The starting design is an 86-residue minibinder with a four-stranded sheet and two helices, set against the lipoprotein LppV from Mycobacteriaceae.

Target: MWRLAISALLVLALTGCGPMFESEYTGRADGDHGHGTPGELGELLNRRDAEDVLADRDRMITEITTELTRIVPGSEWLPNRKASETPCGDFGSTRGRSYISRHYTSKVPVPAELWDEASQAVIDIAARYGYTDVISHTENPSDDHAKDLVIEDGEGGRLAFGSMVAASMYVGTGCYLTAEDKRKAREAAPK

Starting binder: GMVRLRVIKYGGYLVVEIKRDGKPKYVYLDEEIDPEEFKRATLKALREAGVSERVVDELREHILELYRLASSHPDKAIASVEVEED

In silico complex, binder last:
């Protein structure tokens, strides 16, 4: 009789999502009020303001969780974890930030027979917000396995939707400047 | 039969899974739960699942280690232990 049989299985969840969070090698000190190299800054100045991107992100999340509530009986999508922001790896010399949403989770997982419908709904909604590049998508899942969907928007944004013992989604944006930081950068630019 | 205790970090939860006689029981706890509160909730769940006090006492010594292992990763983790129940 095995009374000492202890199994610890660490399932590594680092599936290449690191770039969205982290390239923590920005190198820029907190006191560095530089606005970035001209190439980095020029690209961010041409992107939307962070405020507008965040409003769209939050609208997208609301549409997705509303539709998932319809598709998966008994699901209830509640916010978890705090929203956060992080320096941008690819724009590390700038004041640009990547904004990570709260996770929205349901204790009712997506069953295997509903996964294709649920994940397709997420794909269709996300595409209307520019998240069109499906990076990872579990197909033909079994009930016992984690199900994952990852969609990118082409500016470093990443939507993650998954199901295992619960269902979960969140969105990390690409790199954006606030309207205020754009104004400051334009005022500081040499003529 | 075997009693399996799993602690699963997923989606902002620490999920306690107790599998006994093929029917899992799940308890959903906040991932930021205090370790002693986690231990109390897990012991309660084990007893509610009908796990014998001998097996509960044996599992008791592993609960905080499972908590620590599952909490050690930033996003997702699974840690488990199995004990034979006569």

The binder's first three strands lie against target Ser163 to Ala166, Thr105 and Lys107. Binder Glu31 and Asp75 form salt bridges with target Arg81, while the second helix and fourth strand meet the target's hydrophobic N-terminal segment. All structures and outcomes here are model predictions, untested by experiment. Each candidate alters the best binder so far, called the incumbent.

## Candidate 1

Do L69I and V81G do anything to binding?

Result: Yes, they are predicted to weaken it greatly. Binder Leu69, in the second helix, rests on target Leu10, and binder Val81, in the fourth strand, on target Ile6. The variant cannot be placed reliably. Reshaping one hydrophobic side chain and deleting another may loosen this grip.

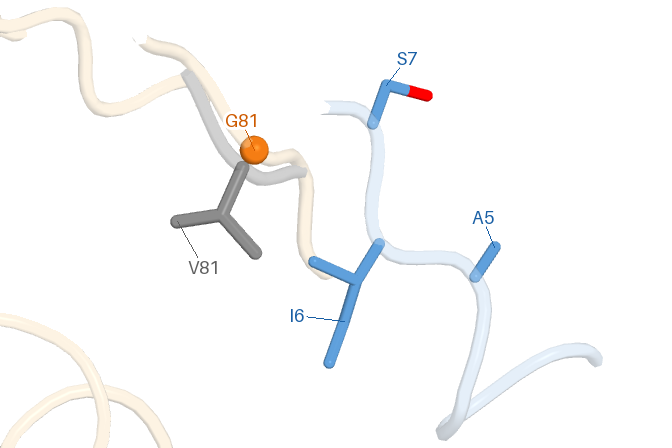
V81G on the incumbent's pose near target Ile6, with the old side chain gray, the new residue orange and target residues blue. Here and below, any dashes link polar atoms that lie close in one sampled model; the discussion ignores those that don't recur across predictions.

## Candidate 2

Would H62F outcompete the incumbent for the target?

Result: Yes, plausibly it would, and it becomes the incumbent. In the binder's second helix, His62 touches target Ile6, whereas Phe62 meets target Ala8. Binder Lys76 also gains target Met164, though some other contacts lapse. A nonpolar ring probably suits this greasy segment better than polar histidine.

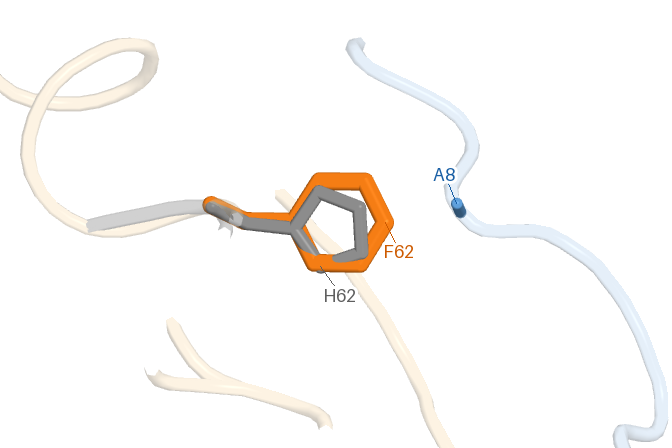
H62F beside target Ala8, with the old binder laid onto the new pose.

## Candidate 3

In what direction, if any, would V15M, L69V and I78F move binding?

Result: Steeply downward, by prediction. Binder Val15, Leu69 and Ile78 nestle against target Val165, Leu10 and Met164, respectively. The replacements stay hydrophobic, yet no dependable pose emerges, suggesting that size and shape matter somewhere among them.

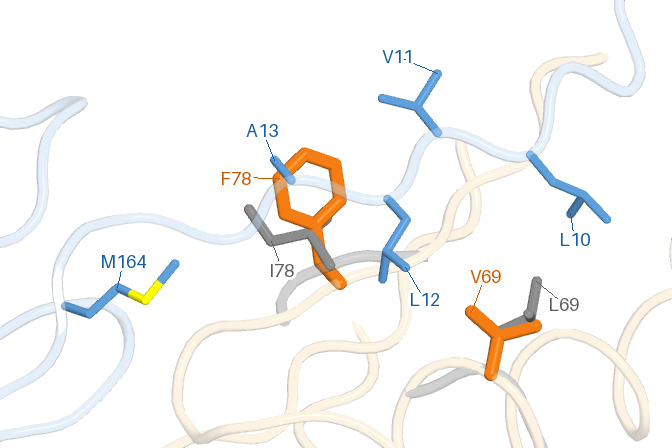
I78F and L69V on the incumbent's pose, near target Leu10 and Met164.

## Candidate 4

Might a variant with E31D, R60E and K76R bind more poorly?

Result: Yes, much poorer binding is expected. Binder Asp31 keeps the salt bridge to target Arg81 but loses glutamate's packing there. Binder Arg76 still pairs with target Asp148, trading contact with target Thr15 and Ala146 for a hydrogen bond to the Cys17 backbone. Helix position 60 makes no lasting contact either way. Preserving charge pairs appears insufficient.

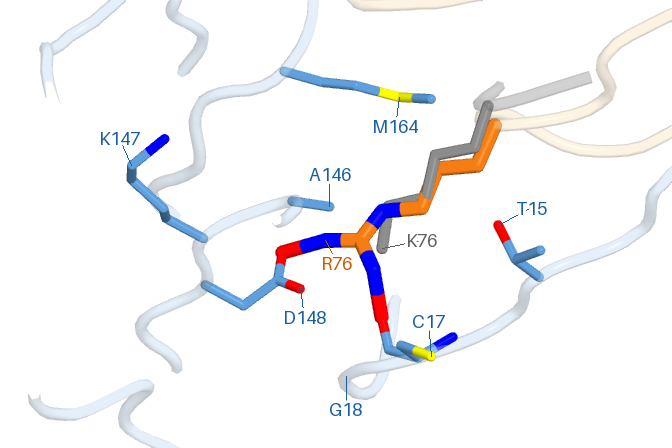
K76R among target Thr15, Cys17, Ala146, Asp148 and Met164.

## Candidate 5

Do Y10F, E31R and E58D affect binding at all?

Result: Yes, a severe weakening is predicted, with no trustworthy pose. Phenylalanine lacks the hydroxyl through which binder Tyr10 can bond to the backbone of target Gly162 and Ser163. Binder Arg31 would face target Arg81 with a like charge. Either could be costly, while helix residue Glu58 has no steady contact to lose.

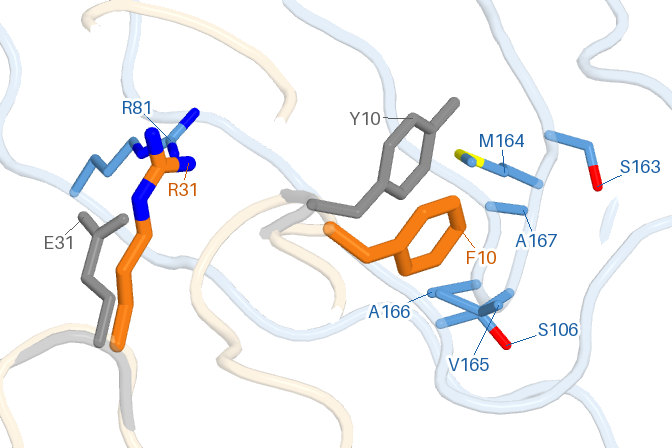
Y10F and E31R on the incumbent's pose, near target Arg81 and Ser163 to Ala167.

## Candidate 6

Would a variant with E31D and F62M outcompete the incumbent?

Result: No, plausibly it would lose. Binder Asp31 again keeps its salt bridge without packing against target Arg81, and binder Met62 touches target Ile6 in place of Ala8. The shorter acid, the loss of the ring, or both may be responsible.

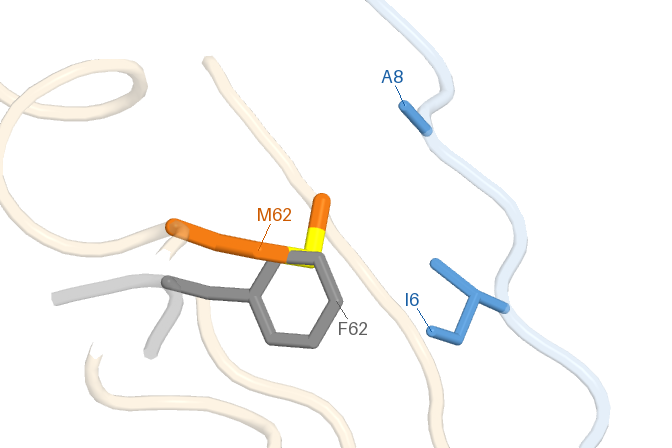
F62M beside target Ile6 and Ala8.

## Candidate 7

Which way, if any, would P74E move binding?

Result: Sharply downward, the prediction says. Binder Pro74 has no stable target contact, but the variant's placement becomes uncertain. Lost contacts cannot explain this; proline may brace the loop leading to binder Asp75 and Lys76 in this design.

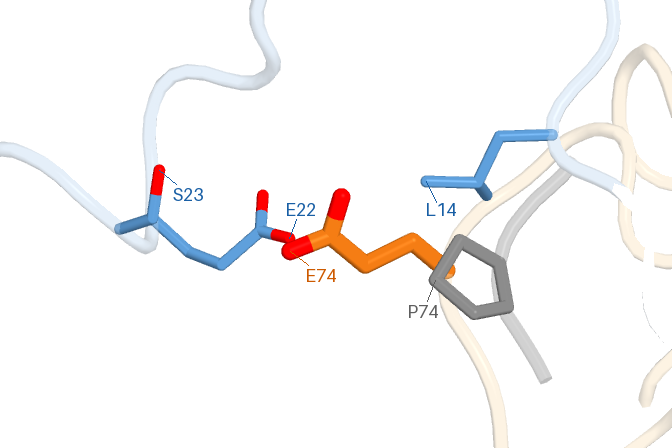
P74E near target Leu14, Glu22 and Ser23.

## Candidate 8

Might D21G with H73F be expected to bind more poorly?

Result: Yes, far poorer binding is expected. Binder loop residue His73 leans on target Leu12 and Leu14, but Phe73 holds neither, and the binder shifts. Loop position 21 stays out of contact. Added hydrophobicity does not guarantee packing, although glycine's flexibility could also contribute.

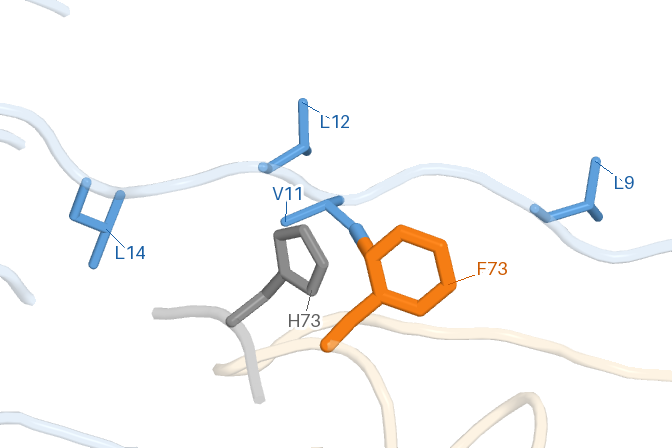
H73F near target Leu12 and Leu14.

## Candidate 9

Do M2L and E31Q make any difference to binding?

Result: Yes, they are predicted to weaken it badly, leaving no convincing pose. Binder Met2, in the first strand, only grazes target Ala5. The likelier cause is binder Gln31, which resembles glutamate in shape but cannot form a salt bridge with target Arg81.

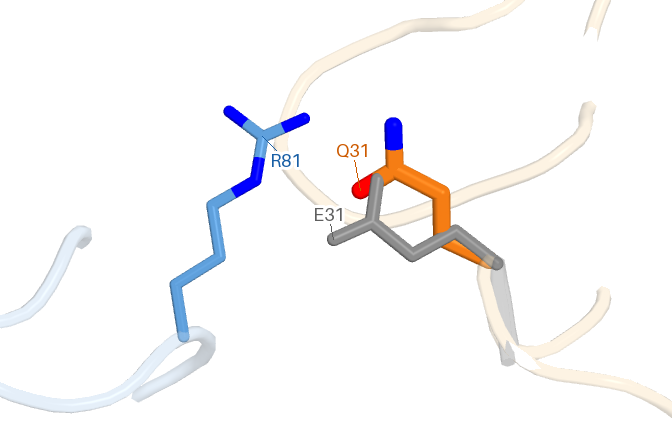
E31Q on the incumbent's pose, beside target Arg81.

## Candidate 10

Could a variant with K9S and R54G outcompete the incumbent?

Result: No, it would probably lose. Binder Lys9 brushes target Arg81 and Ser9 does not, while position 54 makes no steady contact. Binder Ile8 and Ile78 both lose target Met164. Glycine may unsettle the second helix, outweighing any relief from removing a like charge.

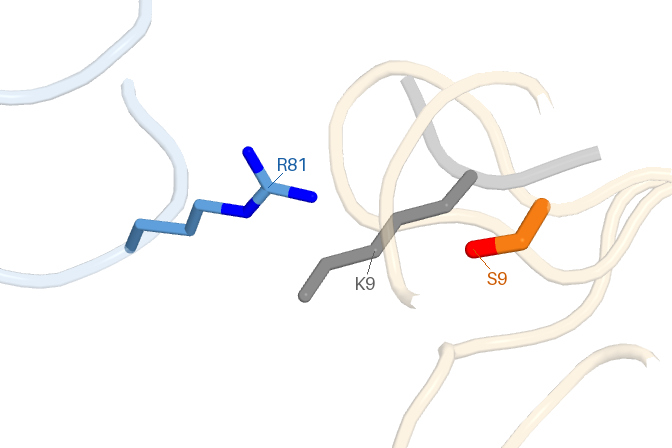
K9S beside target Arg81.

## Candidate 11

In what direction, if any, would D75E and A77I shift binding?

Result: Downward, by prediction. Binder Glu75 retains the salt bridge to target Arg81, and Ile77 packs against target Leu10 and Leu12 where alanine made only glancing contacts. However, binder His73 loses target Leu12, and binder Ile8 loses target Met164. The new bulk may displace existing packing.

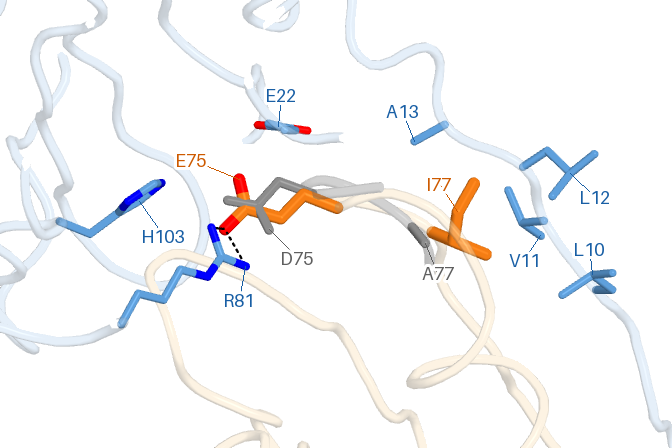
D75E and A77I near target Leu10, Leu12 and Arg81.

## Candidate 12

Might a variant with Y13L, D34E and P74E bind more poorly?

Result: No, it should bind better, and all three substitutions carry forward. Binder Leu13, in the second strand, keeps tyrosine's contact with target Thr105 but lets go of Lys107. Binder Glu74 makes a backbone hydrogen bond to target Arg81, despite lying near acidic target Glu22, and loop position 34 remains out of contact. Binder Arg6 gains a salt bridge with target Asp144. Since P74E alone is strongly unfavorable, its effect seems to depend on its companions.

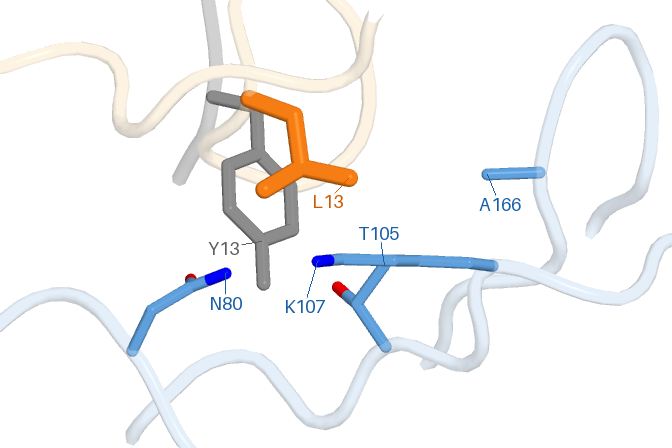
Y13L near target Thr105 and Lys107.

## Candidate 13

Does Y10P do anything to binding?

Result: Yes, it is predicted to weaken it greatly. Binder Tyr10 covers target Ser163 to Ala166 and bonds to the Ser163 backbone. Pro10 packs only against target Ala166, with a backbone bond to Ser168. The binder shifts, and its Gly11 loses a bond to target Asn80. Proline probably both removes an anchor and distorts the strand.

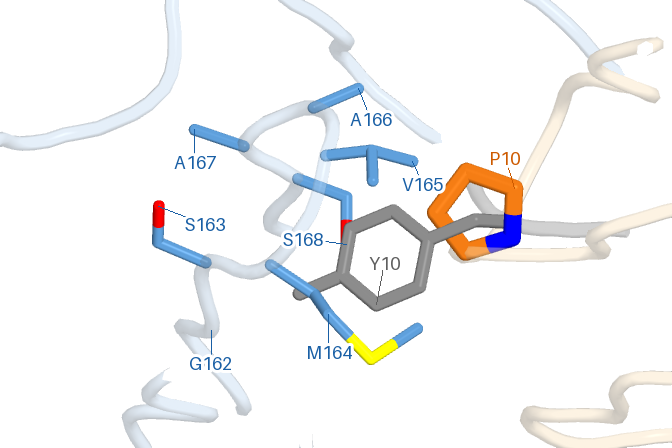
Y10P against target Gly162 to Ser168.

## Candidate 14

Would a variant with M2Q and Y10S outcompete the incumbent?

Result: No, it would plausibly lose by a wide margin. Binder Ser10 bonds to the backbone of target Ala166 but has none of tyrosine's packing, and Gln2 gives up a marginal touch on target Ala5. A hydroxyl without the ring's reach and surface seems inadequate.

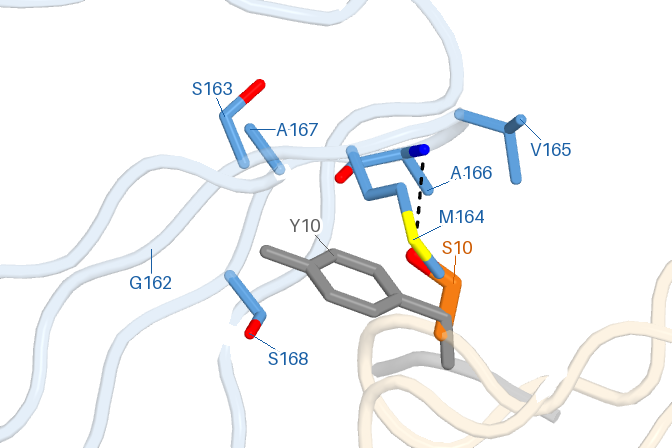
Y10S against target Gly162 to Ser168.

## Candidate 15

Which way, if any, would E36K and E58I move binding?

Result: Upward, by prediction, giving a new incumbent. Position 36, in the binder's first helix, has no steady contact before or after. Binder Ile58 grazes target Leu4 where glutamate grazed Ile6, and binder Tyr10 gains target Ala167 and Ser168. Removing an acid beside the hydrophobic segment may help, but these light contacts leave the cause unclear.

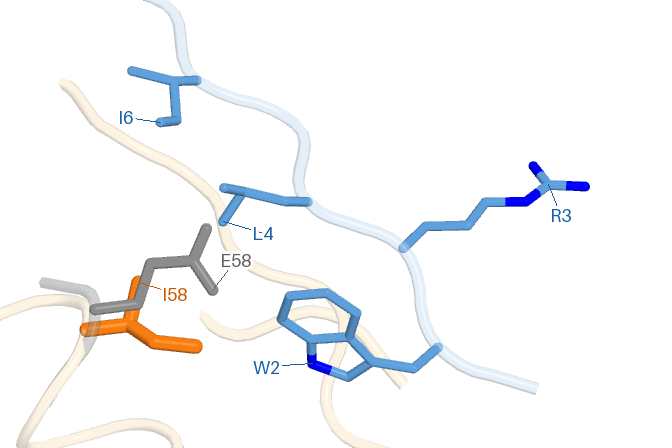
E58I near target Leu4 and Ile6.

## Candidate 16

Might a variant with Y28V, D75Y and V81S bind more poorly?

Result: Yes, much poorer binding is expected. Binder Val28 touches target Ala166 but loses tyrosine's packing on Lys107 and bond to the Val165 backbone. Binder Tyr75 abandons target Arg81 for Val150 and Arg158, and Ser81 leaves target Ile6. The binder shifts, and its new contacts apparently fail to compensate.

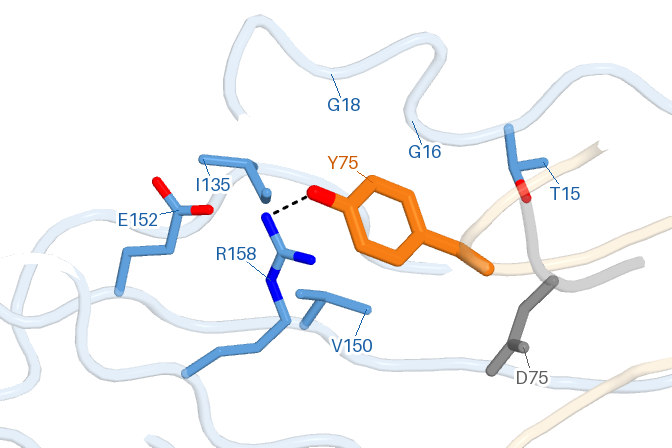
D75Y near target Val150 and Arg158, with the old binder laid onto the new pose.

## Candidate 17

Do G11E and H73V change binding at all?

Result: Yes, a large drop is predicted. Binder Gly11 makes backbone bonds to target Asn80 and Thr105. Glu11 loses the latter, though it reaches target His103 and Ser168. Binder Val73 merely skims target Leu12, whereas histidine rests on Leu10. Crowding at the turn or the lost packing could be responsible.

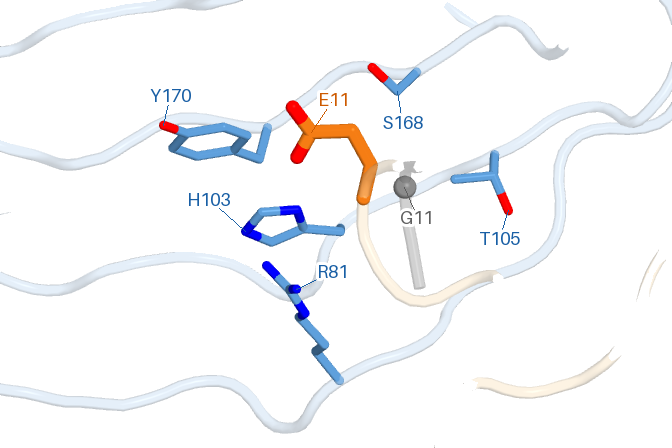
G11E near target His103, Thr105 and Ser168.

## What the target wants

The best design is candidate 15, which carries Y13L, D34E, E36K, E58I, H62F and P74E and is predicted to bind far better than the start.

Final binder: GMVRLRVIKYGGLLVVEIKRDGKPKYVYLDEEIEPKEFKRATLKALREAGVSERVVDILREFILELYRLASSHEDKAIASVEVEED

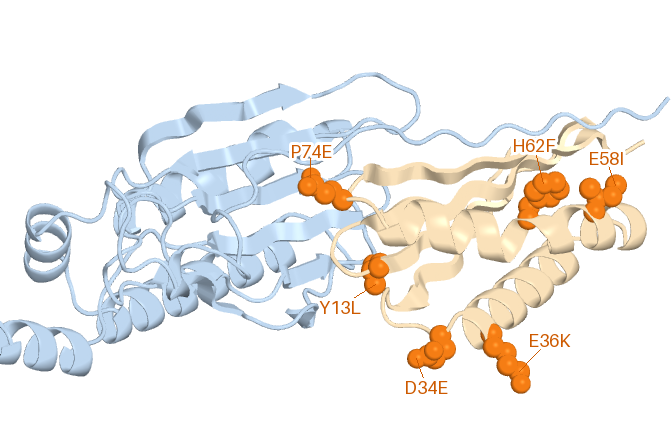
The final complex, with the target pale blue, the binder pale orange and side chains that differ from the start as orange spheres.

The predictions favor tyrosine at binder position 10, packing along target Ser163 to Ser168 and bonding to its backbone, followed by a compact Gly11. Binder Ile8, Val15 and Tyr28 surround target Val165, and binder Leu13 is enough to cover target Thr105.

Along the target's N-terminal segment, they favor fitted, largely nonpolar side chains: binder Phe62, Leu69, His73 and Val81. Phe62 is the only gain traced to a single substitution. The favored charges are binder Glu31 and Asp75 at target Arg81, and binder Arg4, Arg6 and Lys76 at target Asp143, Asp144 and Asp148, respectively.

The predictions argue against replacing binder Tyr10, shortening or removing the acid at position 31, and resizing side chains that already pack, though most of that evidence comes from combined substitutions. They favor Glu74 only in company with other changes.